The binder covers a face of the TY-Chap N-terminal domain-containing protein from Pseudonocardia that is built mostly of strands, bordered by loops and a short helix. This surface mixes hydrophobic side chains with charged ones, and the binder, an 87-residue miniprotein, lays two helices across it.

Target: MDDVRRVVARALHDTRDGGTAVLGADSGARGVVQWICFGSDGYLIDVPDPARCRGGLLRRMWRRSEPDPDGLSDEQVRGLQRLGFGPGDHGYERHTRADELGHDQLVHLIVSALDVVGLDGEPVSAEVF

Starting binder: MSPEDEKIYLEQRIYAVYSLSEKNDRYFEELIAFVRSSPSDDPEEKEAVLQQMIEKYEEKSEKFERYIEYLEELLEEVEEELEEEAQ

Co-folded model of the target and the binder:
């Protein structure tokens, strides 16, 4: 079992009572998979797309110009859609009900989303709060 | 990680967390509005449930705010380091 799967499983366990997790590569490579647990209402799983959030109100949160990040490719978007993610305001999201997926299925879903956004084989870390 | 890479990393995390906090806001605002509009045979219980939802929303909002503030502090430190290196 790879280290990515263990990180995901631990973060899911740690957030099961209503926490939040943000996962990304230790290297600083682009790509983020994150979620909120709403307890019995399930999970909102989110894959932000930086290209969709560069204007308007969210520009203040990006304190200065940065190298222009590429958004998700068409291929990545199709991959997320195959995983059941749909478009949201700032990227792609999927809401799972609490009884929809078991723990191992949810781990698999999140690991698959990480793979789609280019983080397969990368060491990842989770911030849980 | 280089200071330039650390800056990119922090900016991406701030953006990601901020966008997630907006989804948290939407969830609670919709949930609370739904409960307020629903008929109830026990108004005292309805009010207690609403109060618990509001307290939970406030608690989660503060966690998002504190984490974003922490990331912004780290970013300021990295930006100061980069400014000094450019001189």
């Amino acid at each position: 079992m790879d280290d990515v799967r263990r990180v995901v499983a631990r973060a899911l366990h740690d957030t099961r009572d209503g926490g939040t997790a943000v996962l990304g590569a230790d290297s600083g490579a682009r790509g983020v998979v994150q979620w909120i647990c709403f307890g019995s209402d399930g999970y909102l799983i989110d894959v932000p797309d930086p290209a969709r959030c560069r204007g308007g109100l969210l520009r203040r949160m990006w304190r200065r110009s940065e190298p222009d990040p590429d958004g998700l490719s068409d291929e990545q978007v199709r991959g997320l859609q195959r995983l059941g993610f749909g478009p949201g305001d700032h990227g792609y999201e999927r809401h799972t009900r609490a009884d929809e997926l078991g723990h191992d299925q949810l781990v698999h879903l999140i690991v698959s989303a990480l793979d789609v956004v280019g983080l397969d084989g990368e060491p990842v870390s989770a911030e849980v709060f | 990680m280089s200071p330039e890479d650390e800056k990119i990393y922090l900016e991406q995390r701030i953006y990601a967390v901020y966008s997630l906090s907006e989804k948290n806001d939407r969830y609670f605002e919709e949930l609370i509005a739904f409960v307020r509009s629903s008929p109830s045979d026990d108004p005292e219980e309805k009010e207690a449930v609403l109060q618990q939802m509001i307290e939970k929303y406030e608690e989660k909002s503060e966690k998002f705010e504190r984490y974003i503030e922490y990331l912004e502090e780290l970013l300021e430190e990295v930006e100061e380091e980069l400014e000094e290196e450019a001189q």

Every structure and outcome here is computed, with no laboratory measurement behind it. Each candidate carries mutations in the binder and is compared with the baseline, the best design so far.

## Candidate 1: position 22

Aspartate goes in place of Glu22, which hydrogen-bonds to target His90 from the first helix. Once it is introduced, the binder is predicted to be neither tighter nor weaker. The shorter acid only grazes His90, while binder Glu11 gains a hydrogen bond to target Ser65. The original bond appears dispensable, and the baseline stays.

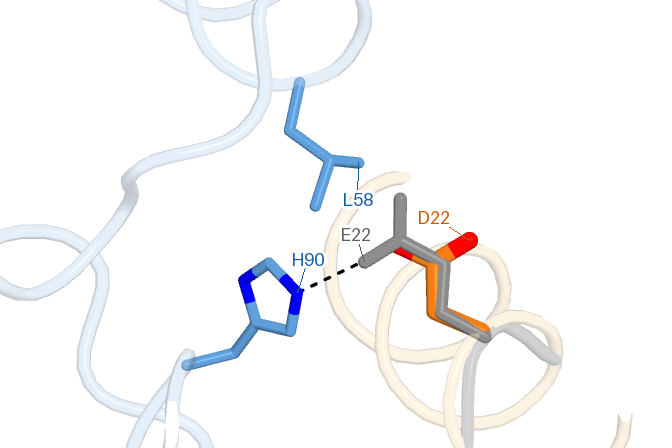
Aspartate in place of Glu22 near target Leu58 and His90, with the old side chain gray, the new one orange and target residues blue. Only one of the repeated predictions is pictured each time, with dashes for its possible hydrogen bonds; the text counts only contacts that most of the models share.

## Candidate 2: position 72

Serine goes in place of Glu72, a second-helix residue without a stable target contact. As I read the prediction, this is a non-event for binding. Serine finds no partner either, which probably explains the indifference.

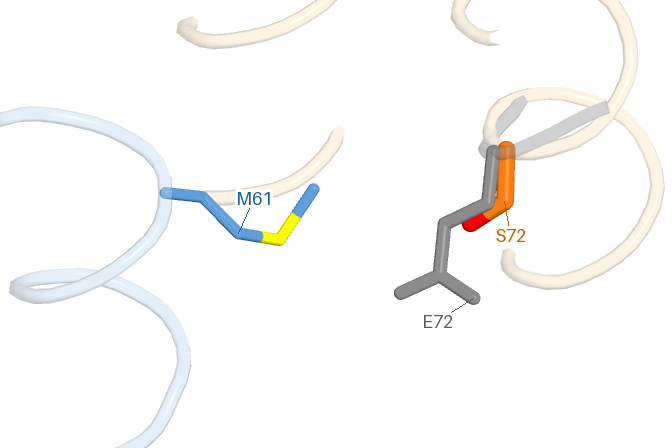
Serine in place of Glu72, with target Met61.

## Candidate 3: position 31

Arginine goes in place of Leu31, which makes no lasting target contact from the first helix. For this mutation, the model expects binding to rise. Arg31 forms a salt bridge with target Asp41, so a long, positive side chain seems to exploit a charge that leucine cannot. This becomes the baseline.

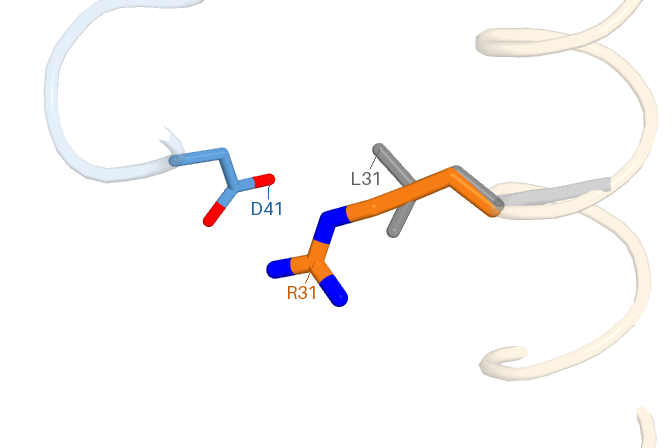
Arginine in place of Leu31, with target Asp41.

## Candidate 4: position 60

Proline goes in place of Lys60, which hydrogen-bonds from the second helix to the target backbone at Gly18 and Cys37. Should it be adopted, the target is predicted to be held more weakly. Those bonds vanish, and binder Lys23 stops packing on target Asp46. Proline has no hydrogen-bond donor and may also distort the helix. Lysine stays.

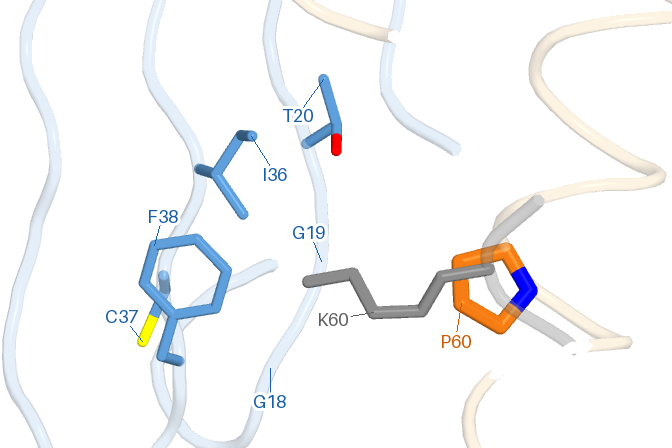
Proline in place of Lys60, with target Gly18, Ile36 and Cys37.

## Candidate 5: positions 64 and 72

Serine goes in place of Phe64, which rests on target Thr20, Ile36 and Phe129, and aspartate in place of the unengaged Glu72. If both mutations are made, predicted binding is far poorer. Ser64 merely brushes Phe129, Asp72 grazes target Arg60, and binder Asn24 loses Ile36. Lost hydrophobic packing at 64 is the likely cause, though the pair does not isolate it. Both are dropped.

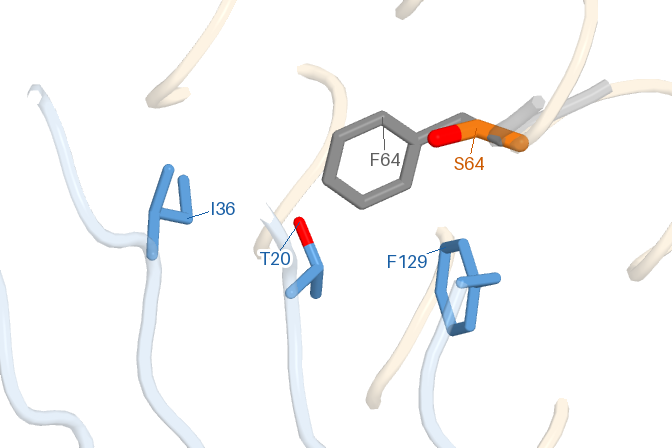
Serine in place of Phe64, with target Thr20, Ile36 and Phe129.

## Candidate 6: positions 15 and 27

Threonine goes in place of Tyr15, which touches target Cys53, and isoleucine in place of Tyr27, which packs on target Phe38 and Asp41 and hydrogen-bonds to the latter. Adding both should, by prediction, make binding weaker. Thr15 keeps Cys53, while Ile27 lies against target Phe38 and Leu44 but cannot bond to Asp41. That lost bond may matter, as may putting two β-branched residues in a helix. Both tyrosines stay.

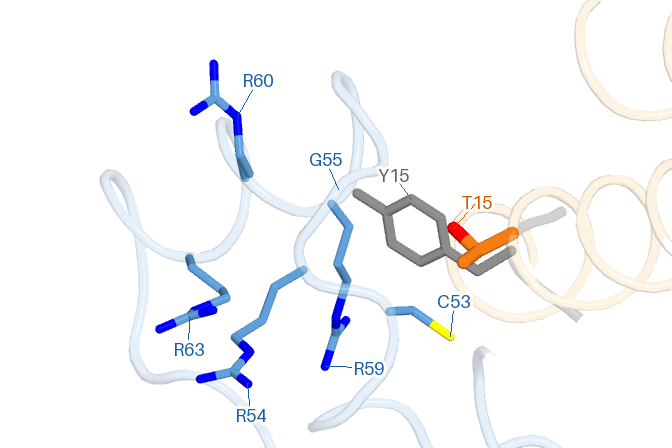
Threonine in place of Tyr15, with target Cys53, Arg54 and Arg59.

## Candidate 7: position 63

Phenylalanine goes in place of Lys63, which lies against target Phe129. Once it is introduced, the modelled binder becomes far weaker. The new ring hardly reaches Phe129. Perhaps a flexible lysine fits where a rigid ring cannot, but the contacts do not explain so large a loss. The baseline keeps lysine.

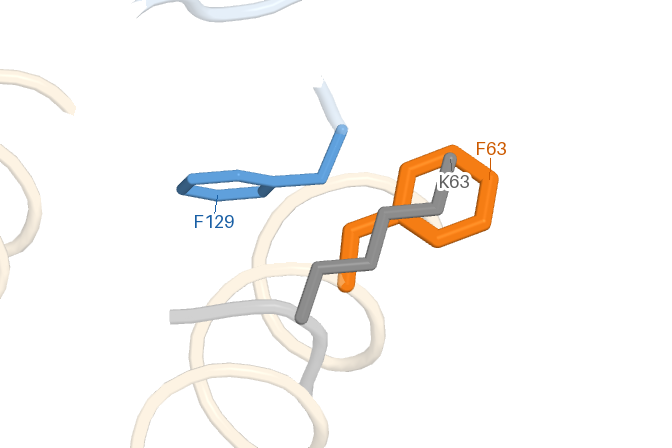
Phenylalanine in place of Lys63, with target Phe129.

## Candidate 8: positions 7 and 22

Glutamate goes in place of Lys7, which has no regular partner, and lysine in place of Glu22, which bonds to target His90. The way I see it, these charge reversals leave predicted binding unchanged. Glu7 skims target Arg64 and Lys22 holds no contact, again suggesting that the His90 bond is optional. Neither is kept.

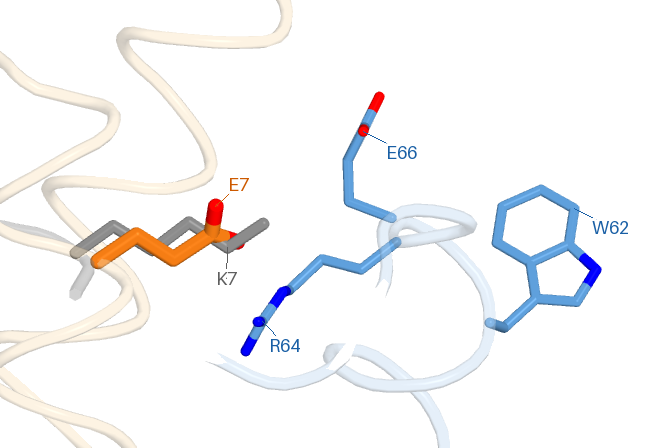
Glutamate in place of Lys7, with target Trp62, Arg64 and Glu66.

## Candidate 9: position 14

Valine goes in place of Ile14, a first-helix residue that does not engage the target. For this mutation, the model expects binding to hold. Valine is equally uninvolved. Binder Lys23 loses its packing on target Asp46, apparently at little cost, and the baseline stands.

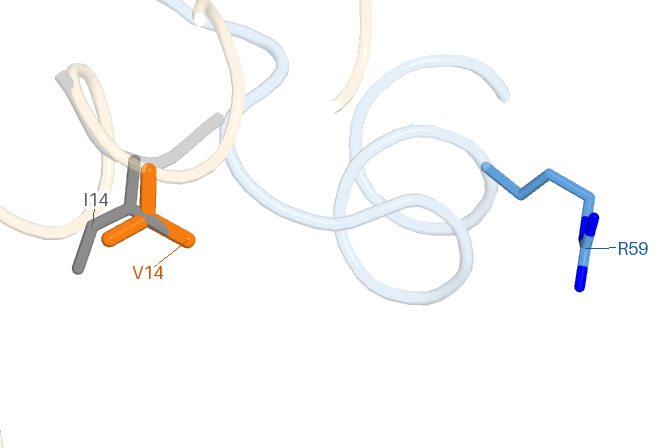
Valine in place of Ile14, with target Arg59.

## Candidate 10: position 20

Isoleucine goes in place of Leu20, which sits against target Gln34, Ile36 and Asp46. Should it be adopted, the computed grip on the target weakens. Ile20 keeps Gln34 and Ile36 but trades Asp46 for target Trp35. The two side chains are isomers, so shape probably matters more than size here, and leucine stays.

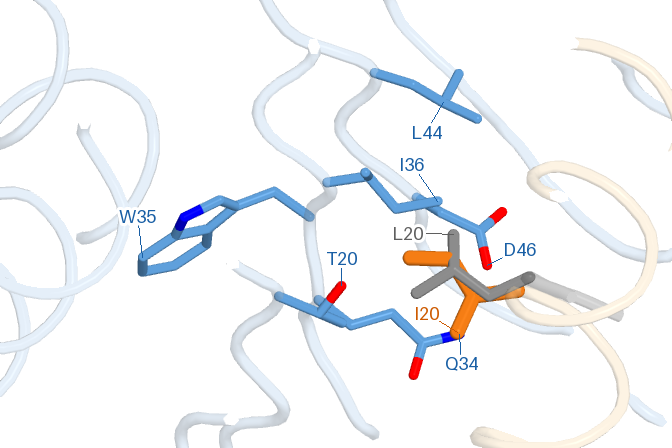
Isoleucine in place of Leu20, with target Gln34, Trp35, Ile36 and Asp46.

## Candidate 11: position 64

Isoleucine goes in place of Phe64, the ring spanning target Thr20, Ile36 and Phe129. If this mutation is made, binding is expected to be far poorer. Ile64 retains only Phe129, and binder Tyr15 leaves target Cys53. Hydrophobicity alone seems insufficient without the ring's reach across the patch. Phenylalanine stays.

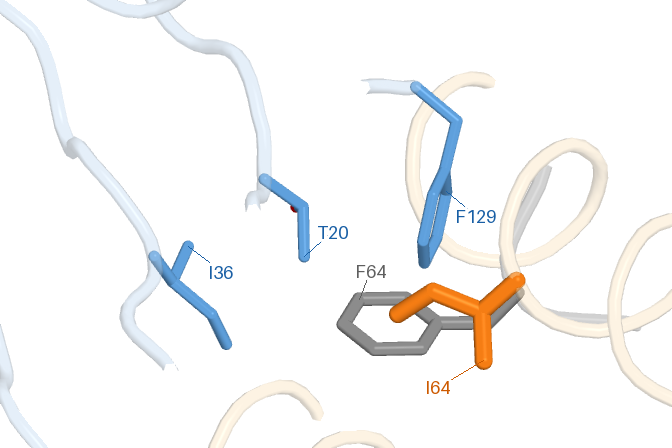
Isoleucine in place of Phe64, with target Thr20, Ile36 and Phe129.

## Candidate 12: positions 16 and 64

Leucine goes in place of Ala16, which touches target Pro48 and makes a backbone hydrogen bond to target Gln34, and tyrosine in place of Phe64, on the Thr20, Ile36 and Phe129 patch. Adding both is predicted to make binding weaker. The binder shifts: Leu16 meets target Val32 and Pro48 but loses the Gln34 bond, while Tyr64 hydrogen-bonds to Thr20 but leaves Ile36. New bonds to target Glu127 apparently do not compensate. Either larger side chain could be displacing the helices, and neither is kept.

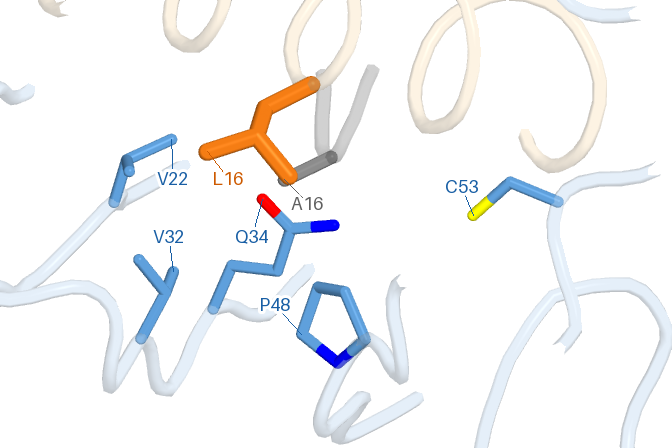
Leucine in place of Ala16, with target Val32, Gln34 and Pro48.

## Candidate 13: position 79

Isoleucine goes in place of Glu79, which has no target partner late in the second helix. Once it is introduced, the modelled binder is neither tighter nor weaker. Isoleucine also stays out of contact, so its hydrophobicity presumably goes unused.

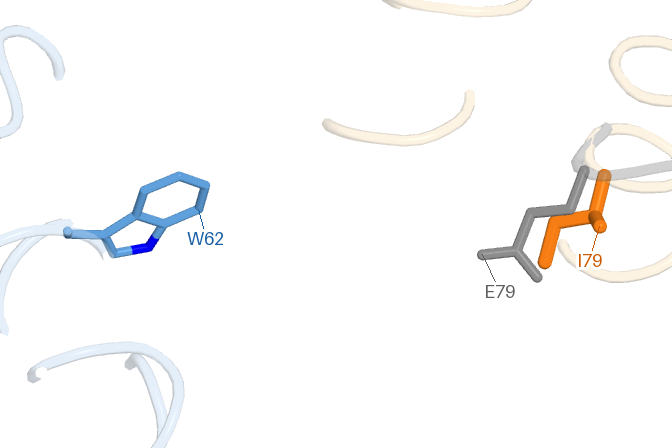
Isoleucine in place of Glu79, with target Trp62.

## Candidate 14: position 75

Tryptophan goes in place of Leu75, another second-helix residue without a settled contact. To my eye, the prediction shows no real effect on binding. Trp75 does reach target Trp62, but this peripheral contact seems to add little, and leucine stays.

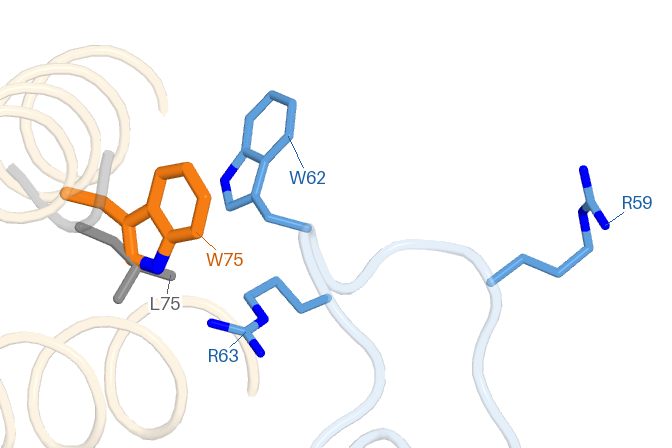
Tryptophan in place of Leu75, with target Arg59, Trp62 and Arg63.

## Candidate 15: position 75

Valine goes in place of the same unengaged Leu75. For this mutation, the model expects binding to hold steady. Valine makes no lasting contact, and with both larger and smaller residues tolerated, the position looks unimportant to the interface.

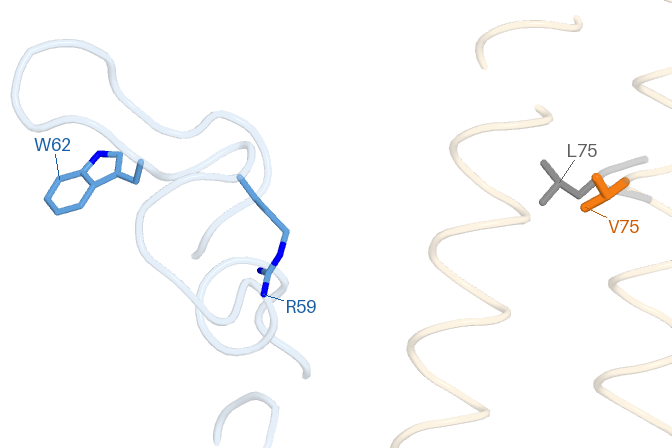
Valine in place of Leu75, with target Arg59 and Trp62.

## Candidate 16: positions 11 and 17

Aspartate goes in place of Glu11, which brushes target Trp62, and alanine in place of Val17, which packs on target Val22. Should both be adopted, the target is predicted to be held about equally tightly. Asp11 sits near the like charge of target Glu66, and Ala17 loses Val22. Both changes look unfavorable, so the contacts do not explain the tie. The baseline remains.

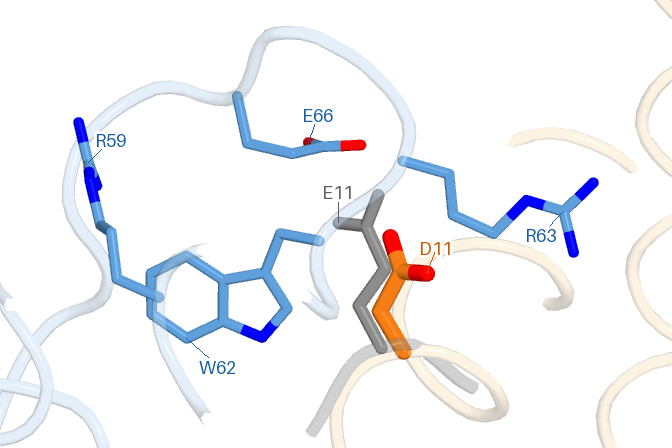
Aspartate in place of Glu11, with target Trp62 and Glu66.

## Candidate 17: positions 9 and 11

Threonine goes in place of Tyr9, which rests on target Gly28, and serine in place of Glu11, at the fringe of target Trp62. If both are made, predicted binding is comparable. Thr9 hydrogen-bonds to the Gly28 backbone and Ser11 still grazes Trp62, plausibly an even exchange. Neither is carried forward.

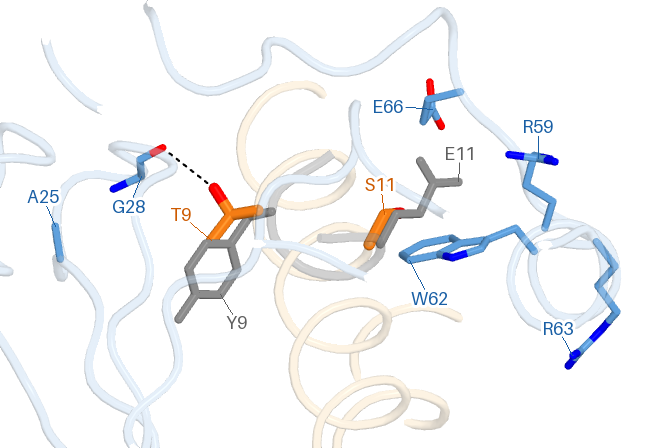
Threonine in place of Tyr9 and serine in place of Glu11, with target Gly28 and Trp62.

## Candidate 18: positions 12 and 27

Histidine goes in place of both Gln12, which lightly touches target Arg30 and Pro50, and Tyr27, which contacts target Phe38 and bonds to Asp41. Adding the pair is expected to make binding tighter. His12 packs on Arg30 and target Cys53, His27 preserves tyrosine's contacts, and binder Phe28 now reaches Phe38. These compact polar rings may improve the fit, though neither can be credited alone. Both join the baseline.

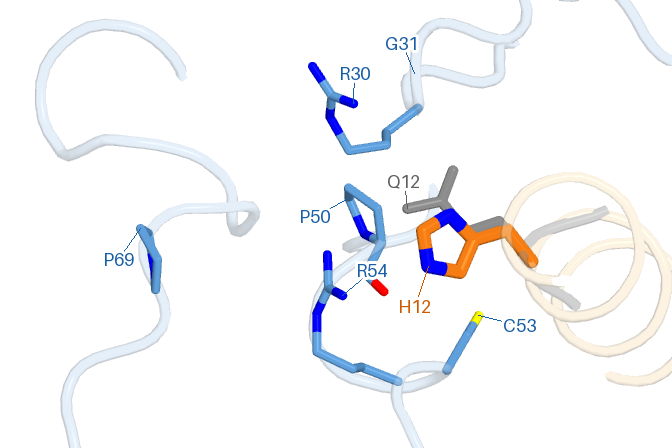
Histidine in place of Gln12, with target Arg30, Pro50 and Cys53.

## Candidate 19: position 15

Tryptophan goes in place of Tyr15, which now packs on target Arg52, Cys53 and His90 and hydrogen-bonds to His90. Once it is introduced, predicted binding is neither tighter nor weaker. Trp15 spreads onto target Pro48, Asp49, Pro50, Leu58 and Trp62 but gives up Arg52 and the hydrogen bond. Gains and losses may cancel, and tyrosine stays.

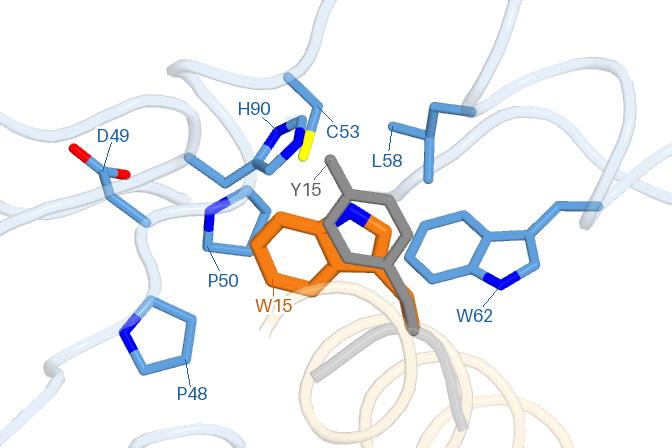
Tryptophan in place of Tyr15, with target Pro48, Cys53, Trp62 and His90.

## What this target wants

The best design is candidate 18, which carries His12, His27 and Arg31. It is predicted to bind far better than the starting design, with a confidently modelled interface.

Final binder: MSPEDEKIYLEHRIYAVYSLSEKNDRHFEERIAFVRSSPSDDPEEKEAVLQQMIEKYEEKSEKFERYIEYLEELLEEVEEELEEEAQ

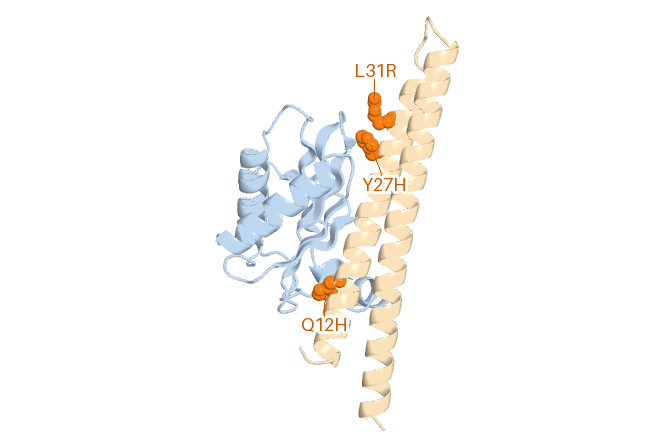
The final complex, with the target pale blue, the binder pale orange and side chains that differ from the start as orange spheres.

The predictions favor a hydrophobic center in which binder Phe64 spans target Thr20, Ile36 and Phe129, and binder Leu20 fits against target Gln34 and Ile36. Beside it, they favor Lys60 to bond with the target backbone and Lys63 to lie along Phe129.

Along the first helix, the models prefer a positive residue at 31 facing target Asp41, while binder Lys23, never varied, pairs with target Asp46 and Glu93. Paired mutations tentatively support histidine at 12, a hydrogen-bonding ring at 27, a small residue at 16 and an aromatic at 15.

The predictions argue against proline at 60, phenylalanine at 63, isoleucine at 20 and anything tried in place of Phe64. Binder positions 7, 9, 11, 14, 17, 22, 72, 75 and 79 tolerate substitutions, but show no computed gain from them.